Mutations in a minibinder designed against a bacterial DUF177 domain-containing protein

Target sequence: MQIEFRKVPFTAKEFNVELDSVKLEGTFCKMSPTLAKVEATLVGSTSVDCCRCGAEYTINLNENLEFLLSNRVYEDESELENLVIEIENDMIDFDEIIESEISSIRSDYHICALCLENKDSIEKEY

Starting binder sequence: NQTEKEIEQIKSYGKELKENEKIYKMLKIELESIISKSEHFGPIELQFKLNRLKKKYKKLIENQ

Predicted starting complex, target first:
């Protein structure tokens, strides 16, 4: 789903996108001529590889996402708690957003259940 | 740029965690891992990773 930033309303508009077994559903609206706010939930499952043994397994996702989209280079420090994503070509691409979030989760540090049983009994890497 | 601002925010959370050296060390290791691999992440992907790390340690600070 793509939408031109200039066409984003100031009243909440619903969106939903799906990639594989994951859905991103929520609302978006303009906060200003240069900023839009997204409030969404990421629900579903994805496969990950254990960082210790390499075993592939499935994790469940049920996360709330809140972030801003900017059609300008964002340099304002007043929004320190909110993630600001700069968009390109005045275009919001929600398919790219869900893909990027899933990829960011899959590349995180994951330990399978079997390796977790051993983690506290041997040594920790710090 | 935006990535550098997020990195600096995460470092500032490390200063607030100074009293809990174990959590501070974990934050530093996780941040350095993201930075060292950053050229392999898409720009939006990197922002989501940094934001998730920031939220994790902000919650740890609030619960101390």
């Amino acid at each position: 789903m793509q939408i031109e930033f200039r066409k984003v309303p100031f009243t909440a508009k619903e969106f939903n996108v799906e990639l594989d077994s994951v859905k991103l559903e929520g609302t978006f609206c303009k906060m200003s001529p240069t900023l839009a706010k997204v409030e969404a939930t990421l629900v579903g499952s994805t496969s990950v590889d254990c960082c210790r043994c390499g075993a592939e397994y499935t994790i469940n996702l049920n996360e709330n996402l809140e972030f801003l989209l900017s059609n300008r280079v964002y340099e304002d420090e007043s929004e320190l708690e909110n993630l600001v994503i700069e968009i390109e070509n005045d275009m919001i691409d929600f398919d790219e957003i869900i893909e990027s979030e899933i990829s960011s989760i899959r590349s995180d540090y994951h330990i399978c259940a079997l390796c977790l049983e051993n983690k506290d009994s041997i040594e920790k890497e710090y | 740029n935006q990535t550098e601002k997020e990195i600096e925010q995460i470092k500032s959370y490390g200063k607030e965690l100074k009293e809990n050296e174990k959590i501070y060390k974990m934050l530093k290791i996780e941040l350095e891992s993201i930075i060292s691999k950053s050229e392999h992440f898409g720009p939006i992907e990197l922002q989501f990773k940094l934001n998730r790390l920031k939220k994790k340690y902000k919650k740890l600070i609030e619960n101390q």

The site on the target, a bacterial DUF177 domain-containing protein, combines a hydrophobic patch (Phe67, Leu83, Ile85, Ile97) with a polar, largely helical stretch (Ser100, Glu101, Ser103, Ser104, Ser107, Asp108). The 64-residue starting binder meets it mainly through its third helix. Binder Ile44 and Phe48 lie against the patch, while binder Glu45, Lys49 and Arg52 face the polar stretch.

All structures and binding outcomes here are computed predictions, and none has been tested by experiment. Mutations always refer to the binder. Each variant is built on and compared with the working design, the best obtained up to that point.

Variant 1 is p.Ile29Lys + p.Glu45Met. Binder Ile29, in helix 2, rests on target Tyr126, and binder Glu45 lies against target Ser103 and Ser104, hydrogen bonding to the former. With these mutations in place, the target is predicted to be engaged far worse than by the working design. No reliable binding pose emerges, so the loss cannot be traced to either mutation.

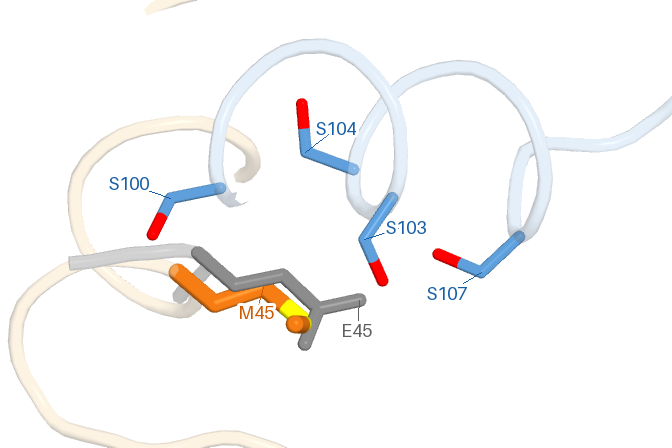
The p.Glu45Met mutation, overlaid on the earlier pose, with the old side chain in gray, the new one in orange and target Ser100, Ser103, Ser104 and Ser107 in blue. In every panel, a dashed line is a polar contact in that particular model; the description keeps to bonds found in a majority of the models.

Variant 2, p.Ile29Trp + p.Lys55Tyr, replaces the isoleucine on target Tyr126 and a helix 3 lysine that grazes target Asn64 and Glu66. The binder is now expected to bind less readily. Its placement on the target is uncertain; the bulky rings may be hard to accommodate, but no dependable contacts confirm this.

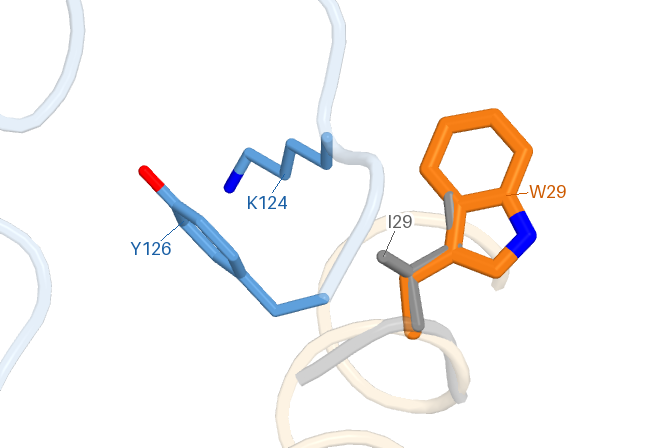
The p.Ile29Trp mutation with target Lys124 and Tyr126.

Variant 3, p.Gln2Ile + p.Glu45Met, changes a helix 1 glutamine that brushes target Tyr74 and Val84, along with the glutamate on target Ser103 and Ser104. In comparison to the working design, it shows a large loss of predicted affinity. Again the model finds no convincing pose. The mutation shared with variant 1, p.Glu45Met, is a plausible cause.

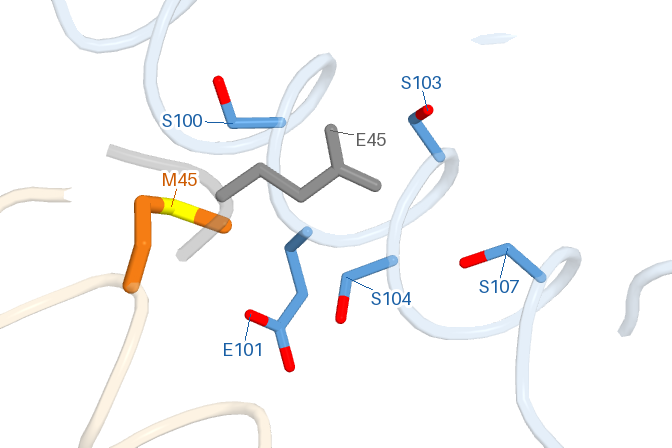
The p.Glu45Met mutation with target Ser100, Glu101, Ser103, Ser104 and Ser107.

Variant 4 is p.Gln9Glu + p.Lys25Glu + p.Met26Lys + p.Glu45Met. Binder Gln9, in helix 1, lightly touches target Leu80. In helix 2, Lys25 has no stable partner and Met26 leans on target Tyr126, while Glu45 in helix 3 meets the target serines. Carrying these mutations, the binder is predicted to bind far worse. It cannot be placed with confidence, and although p.Glu45Met recurs, the other charge changes could also contribute.

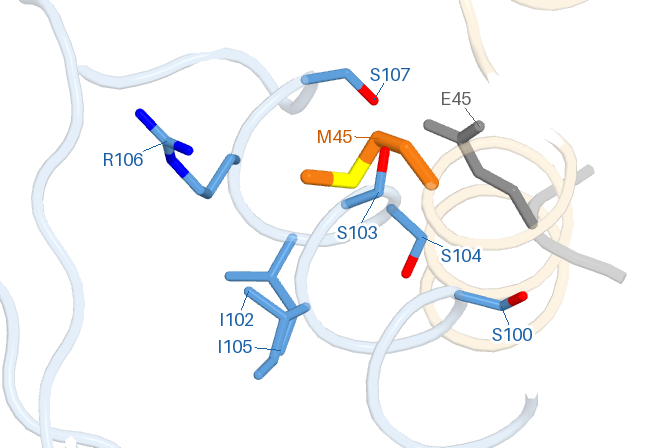
The p.Glu45Met mutation, overlaid on the earlier pose, with target Ser100 and Ile102 through Ser107.

Variant 5, p.Lys49Thr, shortens a helix 3 lysine that hydrogen bonds to target Ser104 and Ser107 and forms a salt bridge with target Asp108. With threonine in place, the target is engaged about as well in the model, and the mutation is not kept. Thr49 hydrogen bonds only to target Ser104, and the pose shifts. Binder Ile29 and Glu30 reach target Tyr109 and binder Phe41 meets target Ser107, while binder Gln47 and Lys58 leave target Leu83 and Glu81, respectively. The gains may offset the losses.

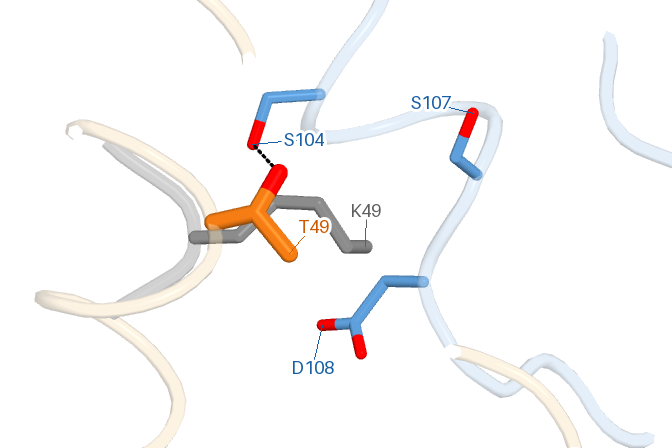
The p.Lys49Thr mutation with target Ser104, Ser107 and Asp108.

Variant 6, p.Glu6Gln + p.Lys11Leu, alters helix 1, where Glu6 grazes target Leu83 and Lys11 makes no lasting target contact. The binder is now predicted to bind more readily, and this becomes the working design. Gln6 still only grazes target Leu83 and Leu11 stays out of contact, so the interface does not explain the gain. Removing a negative charge near an acidic target may help, as may leucine's preference for helices.

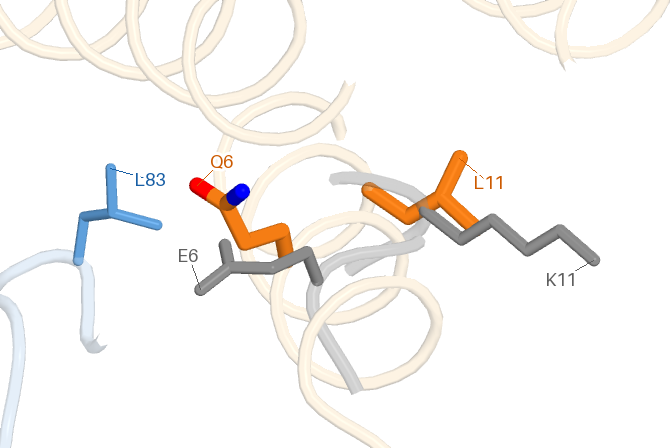
The p.Glu6Gln + p.Lys11Leu mutations with target Leu83.

Variant 7, p.Lys5Phe + p.Glu45Asn, replaces a helix 1 lysine that skims target Asp76 and Glu77, together with the glutamate facing target Ser103 and Ser104. Relative to the working design, computed affinity falls sharply. Phe5 has no consistent contact, whereas Asn45 keeps the hydrogen bond to target Ser103 and still touches Ser104. These small changes do not account for so large a loss, although each mutation removes a potentially useful charge.

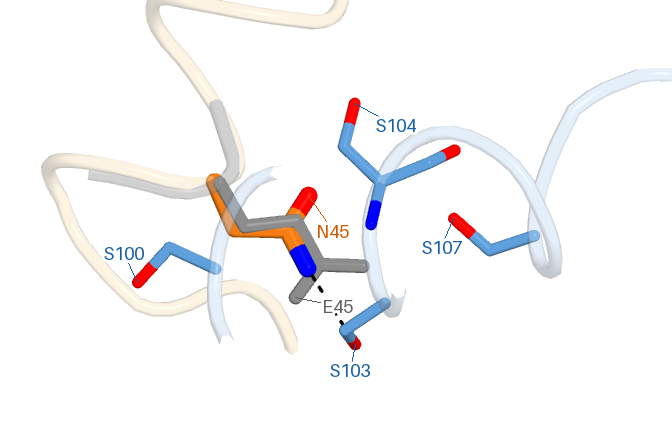
The p.Glu45Asn mutation with target Ser100, Ser103, Ser104 and Ser107.

Variant 8, p.Gln47Leu, changes a helix 3 glutamine that lies against target Leu83. Carrying leucine, the binder is predicted to bind better and becomes the working design. Leu47 keeps the same partner, while binder Gln6 settles onto target Leu83 and binder Gln2 onto target Glu86. A nonpolar side chain probably suits the target leucine better than an amide does, and it may help helix 1 sit closer.

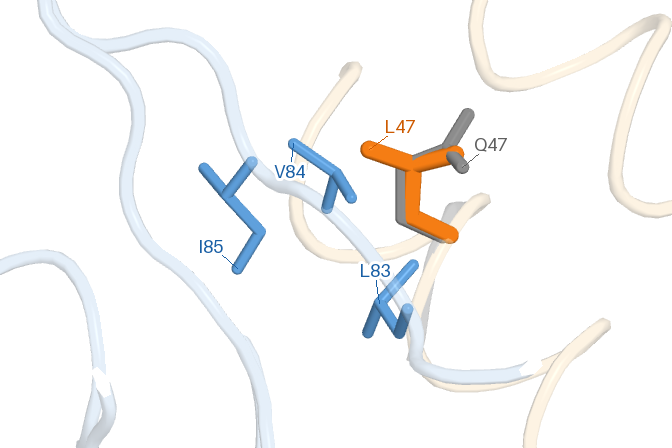
The p.Gln47Leu mutation with target Leu83, Val84 and Ile85.

Variant 9 is p.Gln2Arg + p.Ile29Lys + p.Glu45Met + p.Leu47Phe. In the working design, Gln2 touches target Val84 and Glu86, Ile29 no longer has a stable partner, Glu45 rests on target Ser103 and Ser104 and hydrogen bonds to Ser107, and Leu47 covers target Leu83. With these mutations in place, predicted engagement is far worse. Arg2 forms salt bridges with target Glu77 and Glu86 and bonds to the backbone of target Arg72, and Phe47 spreads over target Phe67 and Leu83 to Ile85. Lys29 remains free, and Met45 keeps the packing without the hydrogen bond. Binder Asn51 and Lys58 lose target Leu83 and Glu81, respectively. Those losses, or the removal of Glu45, may outweigh the new contacts.

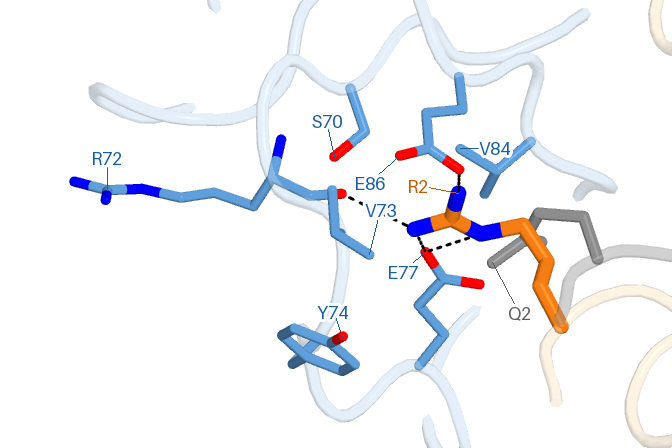
The p.Gln2Arg mutation with target residues including Arg72, Tyr74, Glu77, Val84 and Glu86.

Variant 10, p.Thr3Val + p.Glu16Lys + p.Ser33Glu + p.Leu60Glu, changes positions across all three helices, none in regular contact with the target. The binder is now expected to bind more readily, and all four mutations enter the working design. Of the new residues, only Glu33 reaches the target, faintly, at Lys124. The gain may be indirect, through the binder's fold or charge distribution, and this variant does not single out a cause.

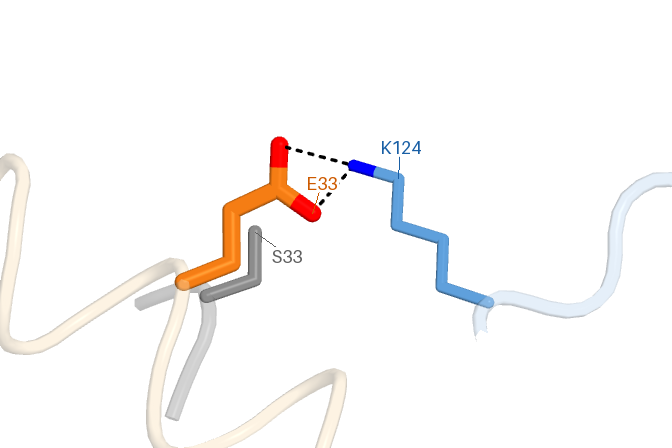
The p.Ser33Glu mutation with target Lys124.

Variant 11, p.Gln9Asn, trims a helix 1 glutamine that by now hydrogen bonds to the backbone of target Leu80 and rests against target Glu81. Compared with the working design, it shows a large loss of predicted affinity. Asn9 holds neither contact, and binder Lys49 loses its bond to the backbone of target Ser107. Asparagine offers the same amide on a chain one methylene shorter, so reach is the likely issue.

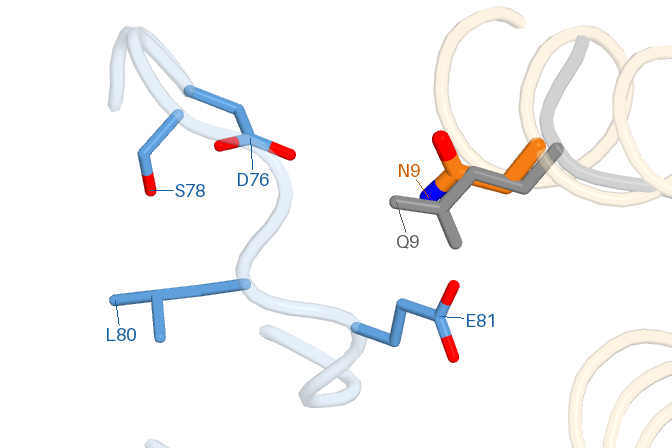
The p.Gln9Asn mutation with target Asp76, Ser78, Leu80 and Glu81.

Variant 12, p.Leu11Glu + p.Lys59Glu, alters residues in helices 1 and 3 that have no sustained target contact. Carrying both glutamates, the binder is modelled to bind worse. Neither new residue meets the target, so contacts offer no explanation. A more negative binder may be repelled by the acidic site, or Leu11 may support the fold.

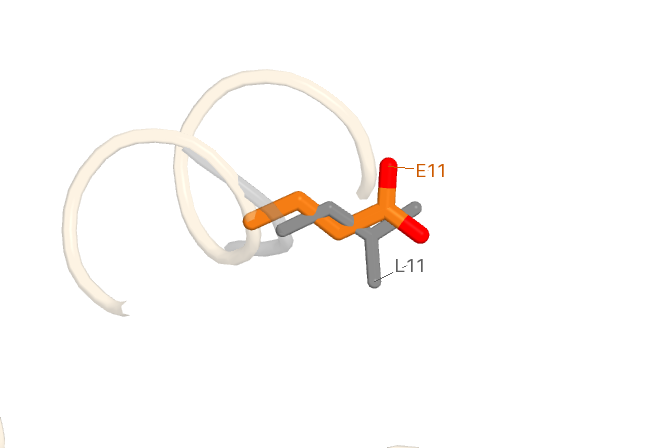
The p.Leu11Glu mutation, with no target residue near enough to be drawn.

Variant 13 is p.Lys22Tyr + p.Glu45Leu + p.Leu47His + p.Lys49Leu. Binder Lys22, in helix 2, is out of contact; Glu45 touches target Ser103 and Ser104, Leu47 touches target Leu83, and Lys49 bonds to target Ser104, Ser107 and Asp108. With this set in place, the target is predicted to be engaged far worse. Tyr22 finds no partner, Leu45 and Leu49 lie on the target serines without polar bonds, and His47 meets target Leu83 and Ile85. The pose shifts, bringing binder Ile44 to target Ile97 and binder Arg52 to target Glu63. Binder Gln9, Tyr13 and Arg52 lose hydrogen bonds to the target's Leu80 backbone, Glu81 and Ser104 backbone, respectively. Leucines on the polar stretch and a polar ring on the hydrophobic patch probably match the surface poorly.

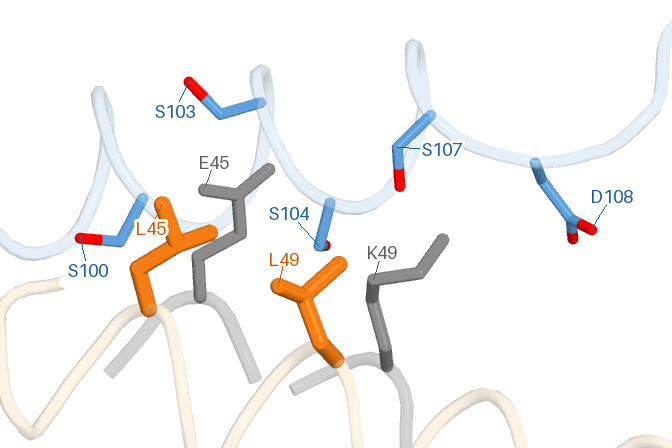
The p.Glu45Leu + p.Lys49Leu mutations with target Ser100, Ser103, Ser104, Ser107 and Asp108.

Variant 14, p.Glu45Thr + p.Leu47Gln, replaces the glutamate on target Ser103 and Ser104 and reverts the leucine on target Leu83. The binder is now predicted to bind less readily. Thr45 touches target Ser100, Ser103 and Ser104, and Gln47 stays on target Leu83 while bonding to the Val84 backbone. Binder Gln2 gains contact with target Tyr74, but binder Gln6 slips off target Leu83. The reversion plausibly undoes the gain of variant 8, and threonine, a weaker helix former, may add to the cost.

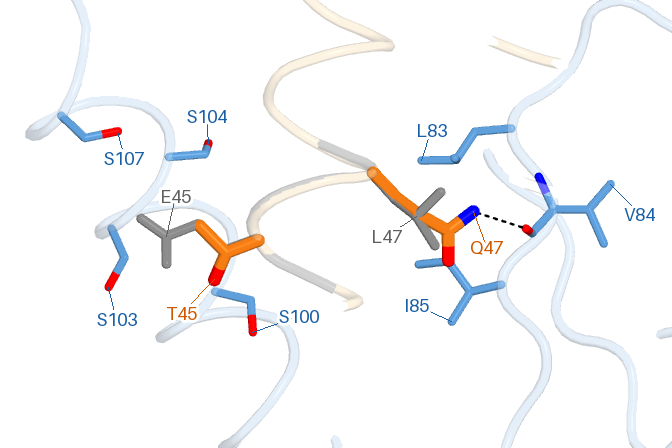
The p.Glu45Thr + p.Leu47Gln mutations with target Leu83 to Ile85, Ser100, Ser103, Ser104 and Ser107.

Variant 15, p.Glu32Lys, reverses the charge of a helix 2 residue with no persistent target contact. Against the working design, it shows essentially no change in computed affinity and is not retained. Lys32 also stays clear of the target, which probably explains why either charge is tolerated.

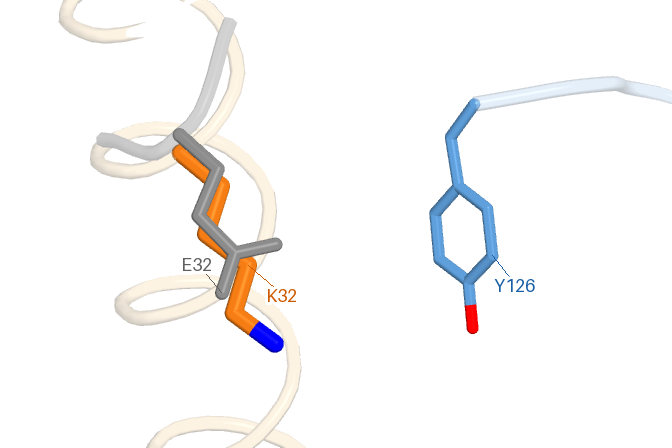
The p.Glu32Lys mutation with target Tyr126.

Variant 16 is p.Lys25His + p.Phe48Tyr. Binder Lys25 has no stable partner, whereas Phe48 nestles among target Leu65, Phe67, Leu83, Ile85, Ile97, Ser100 and Glu101. Carrying this pair, the binder is predicted to bind far worse, and no trustworthy pose is obtained. The tyrosine hydroxyl probably lacks room or a hydrogen-bonding partner in this mostly nonpolar pocket.

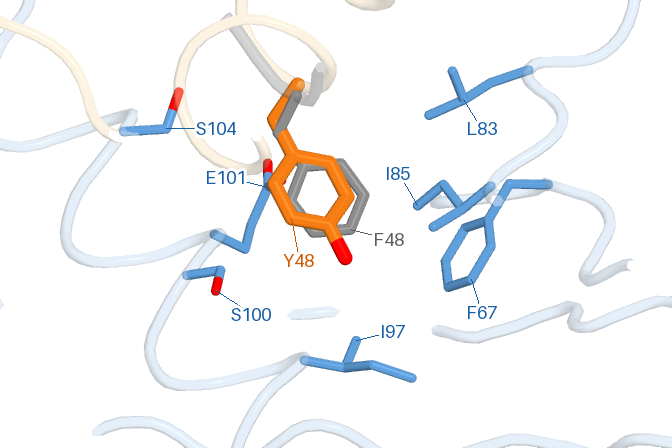
The p.Phe48Tyr mutation with target residues including Phe67, Leu83, Ile85 and Ile97.

Variant 17, p.Phe48Tyr + p.Lys58Leu, combines the same pocket mutation with replacement of the helix 3 lysine that forms a salt bridge with target Glu81. With both in place, modelled engagement is far worse, again without a reliable pose. Losing the salt bridge may matter, but a similar result with different accompanying mutations points to Tyr48 as the likely common cause.

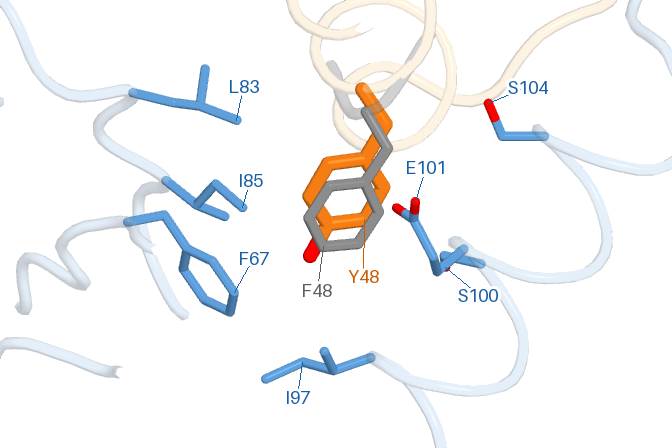
The p.Phe48Tyr mutation with target Phe67, Leu83, Ile85, Ile97, Ser100, Glu101 and Ser104.

Variant 18, p.Glu33Ser, reverts the helix 2 glutamate that brushes target Lys124. The binder is expected to bind much as before, and the working design keeps Glu33. Ser33 makes no lasting contact, and binder Lys5 loses a hydrogen bond to the backbone of target Tyr74. This suggests that the gain in variant 10 owes little to Glu33.

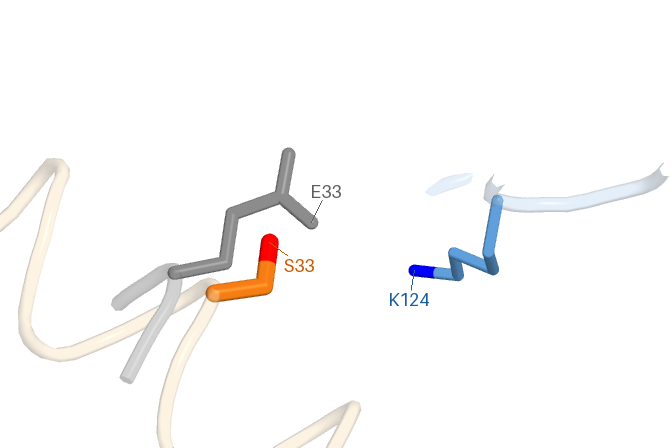
The p.Glu33Ser mutation with target Lys124.

The best design overall is variant 10, which is predicted to bind far better than the starting binder and has a confidently modelled interface. It carries p.Thr3Val + p.Glu6Gln + p.Lys11Leu + p.Glu16Lys + p.Ser33Glu + p.Gln47Leu + p.Leu60Glu.

Final binder sequence: NQVEKQIEQILSYGKKLKENEKIYKMLKIELEEIISKSEHFGPIELLFKLNRLKKKYKKEIENQ

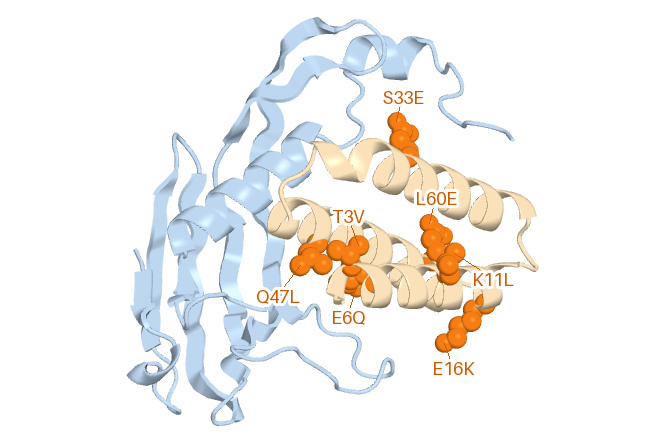
The final complex, with the target in pale blue, the binder in pale orange and side chains that differ from the start as orange spheres.

For this target, the predictions favor a helix that presents nonpolar side chains to the hydrophobic patch: binder Phe48 in the pocket, Ile44 beside it and Leu47 on target Leu83. Along the target's serine-rich stretch they favor polar and charged residues. Binder Arg52, which is never varied, pairs with target Glu101 and Asp108, and binder Lys49 bonds to target Ser104, Ser107 and Asp108, although threonine is tolerated there. Glutamate appears preferable at binder position 45, since every variant replacing it fares worse, though none changes it alone and its contacts do not show why.

At the target loop containing Leu80 and Glu81, the predictions favor the full reach of glutamine at binder position 9, accompanied by polar contacts from binder Tyr13, Lys54 and Lys58. They argue against asparagine at position 9 and, on the evidence of combined mutations, against tyrosine at 48, nonpolar replacements facing the target serines, and glutamates at both 11 and 59. Binder positions 32 and 33 tolerate the alternatives tried, while other changes outside the interface can raise or lower predicted affinity.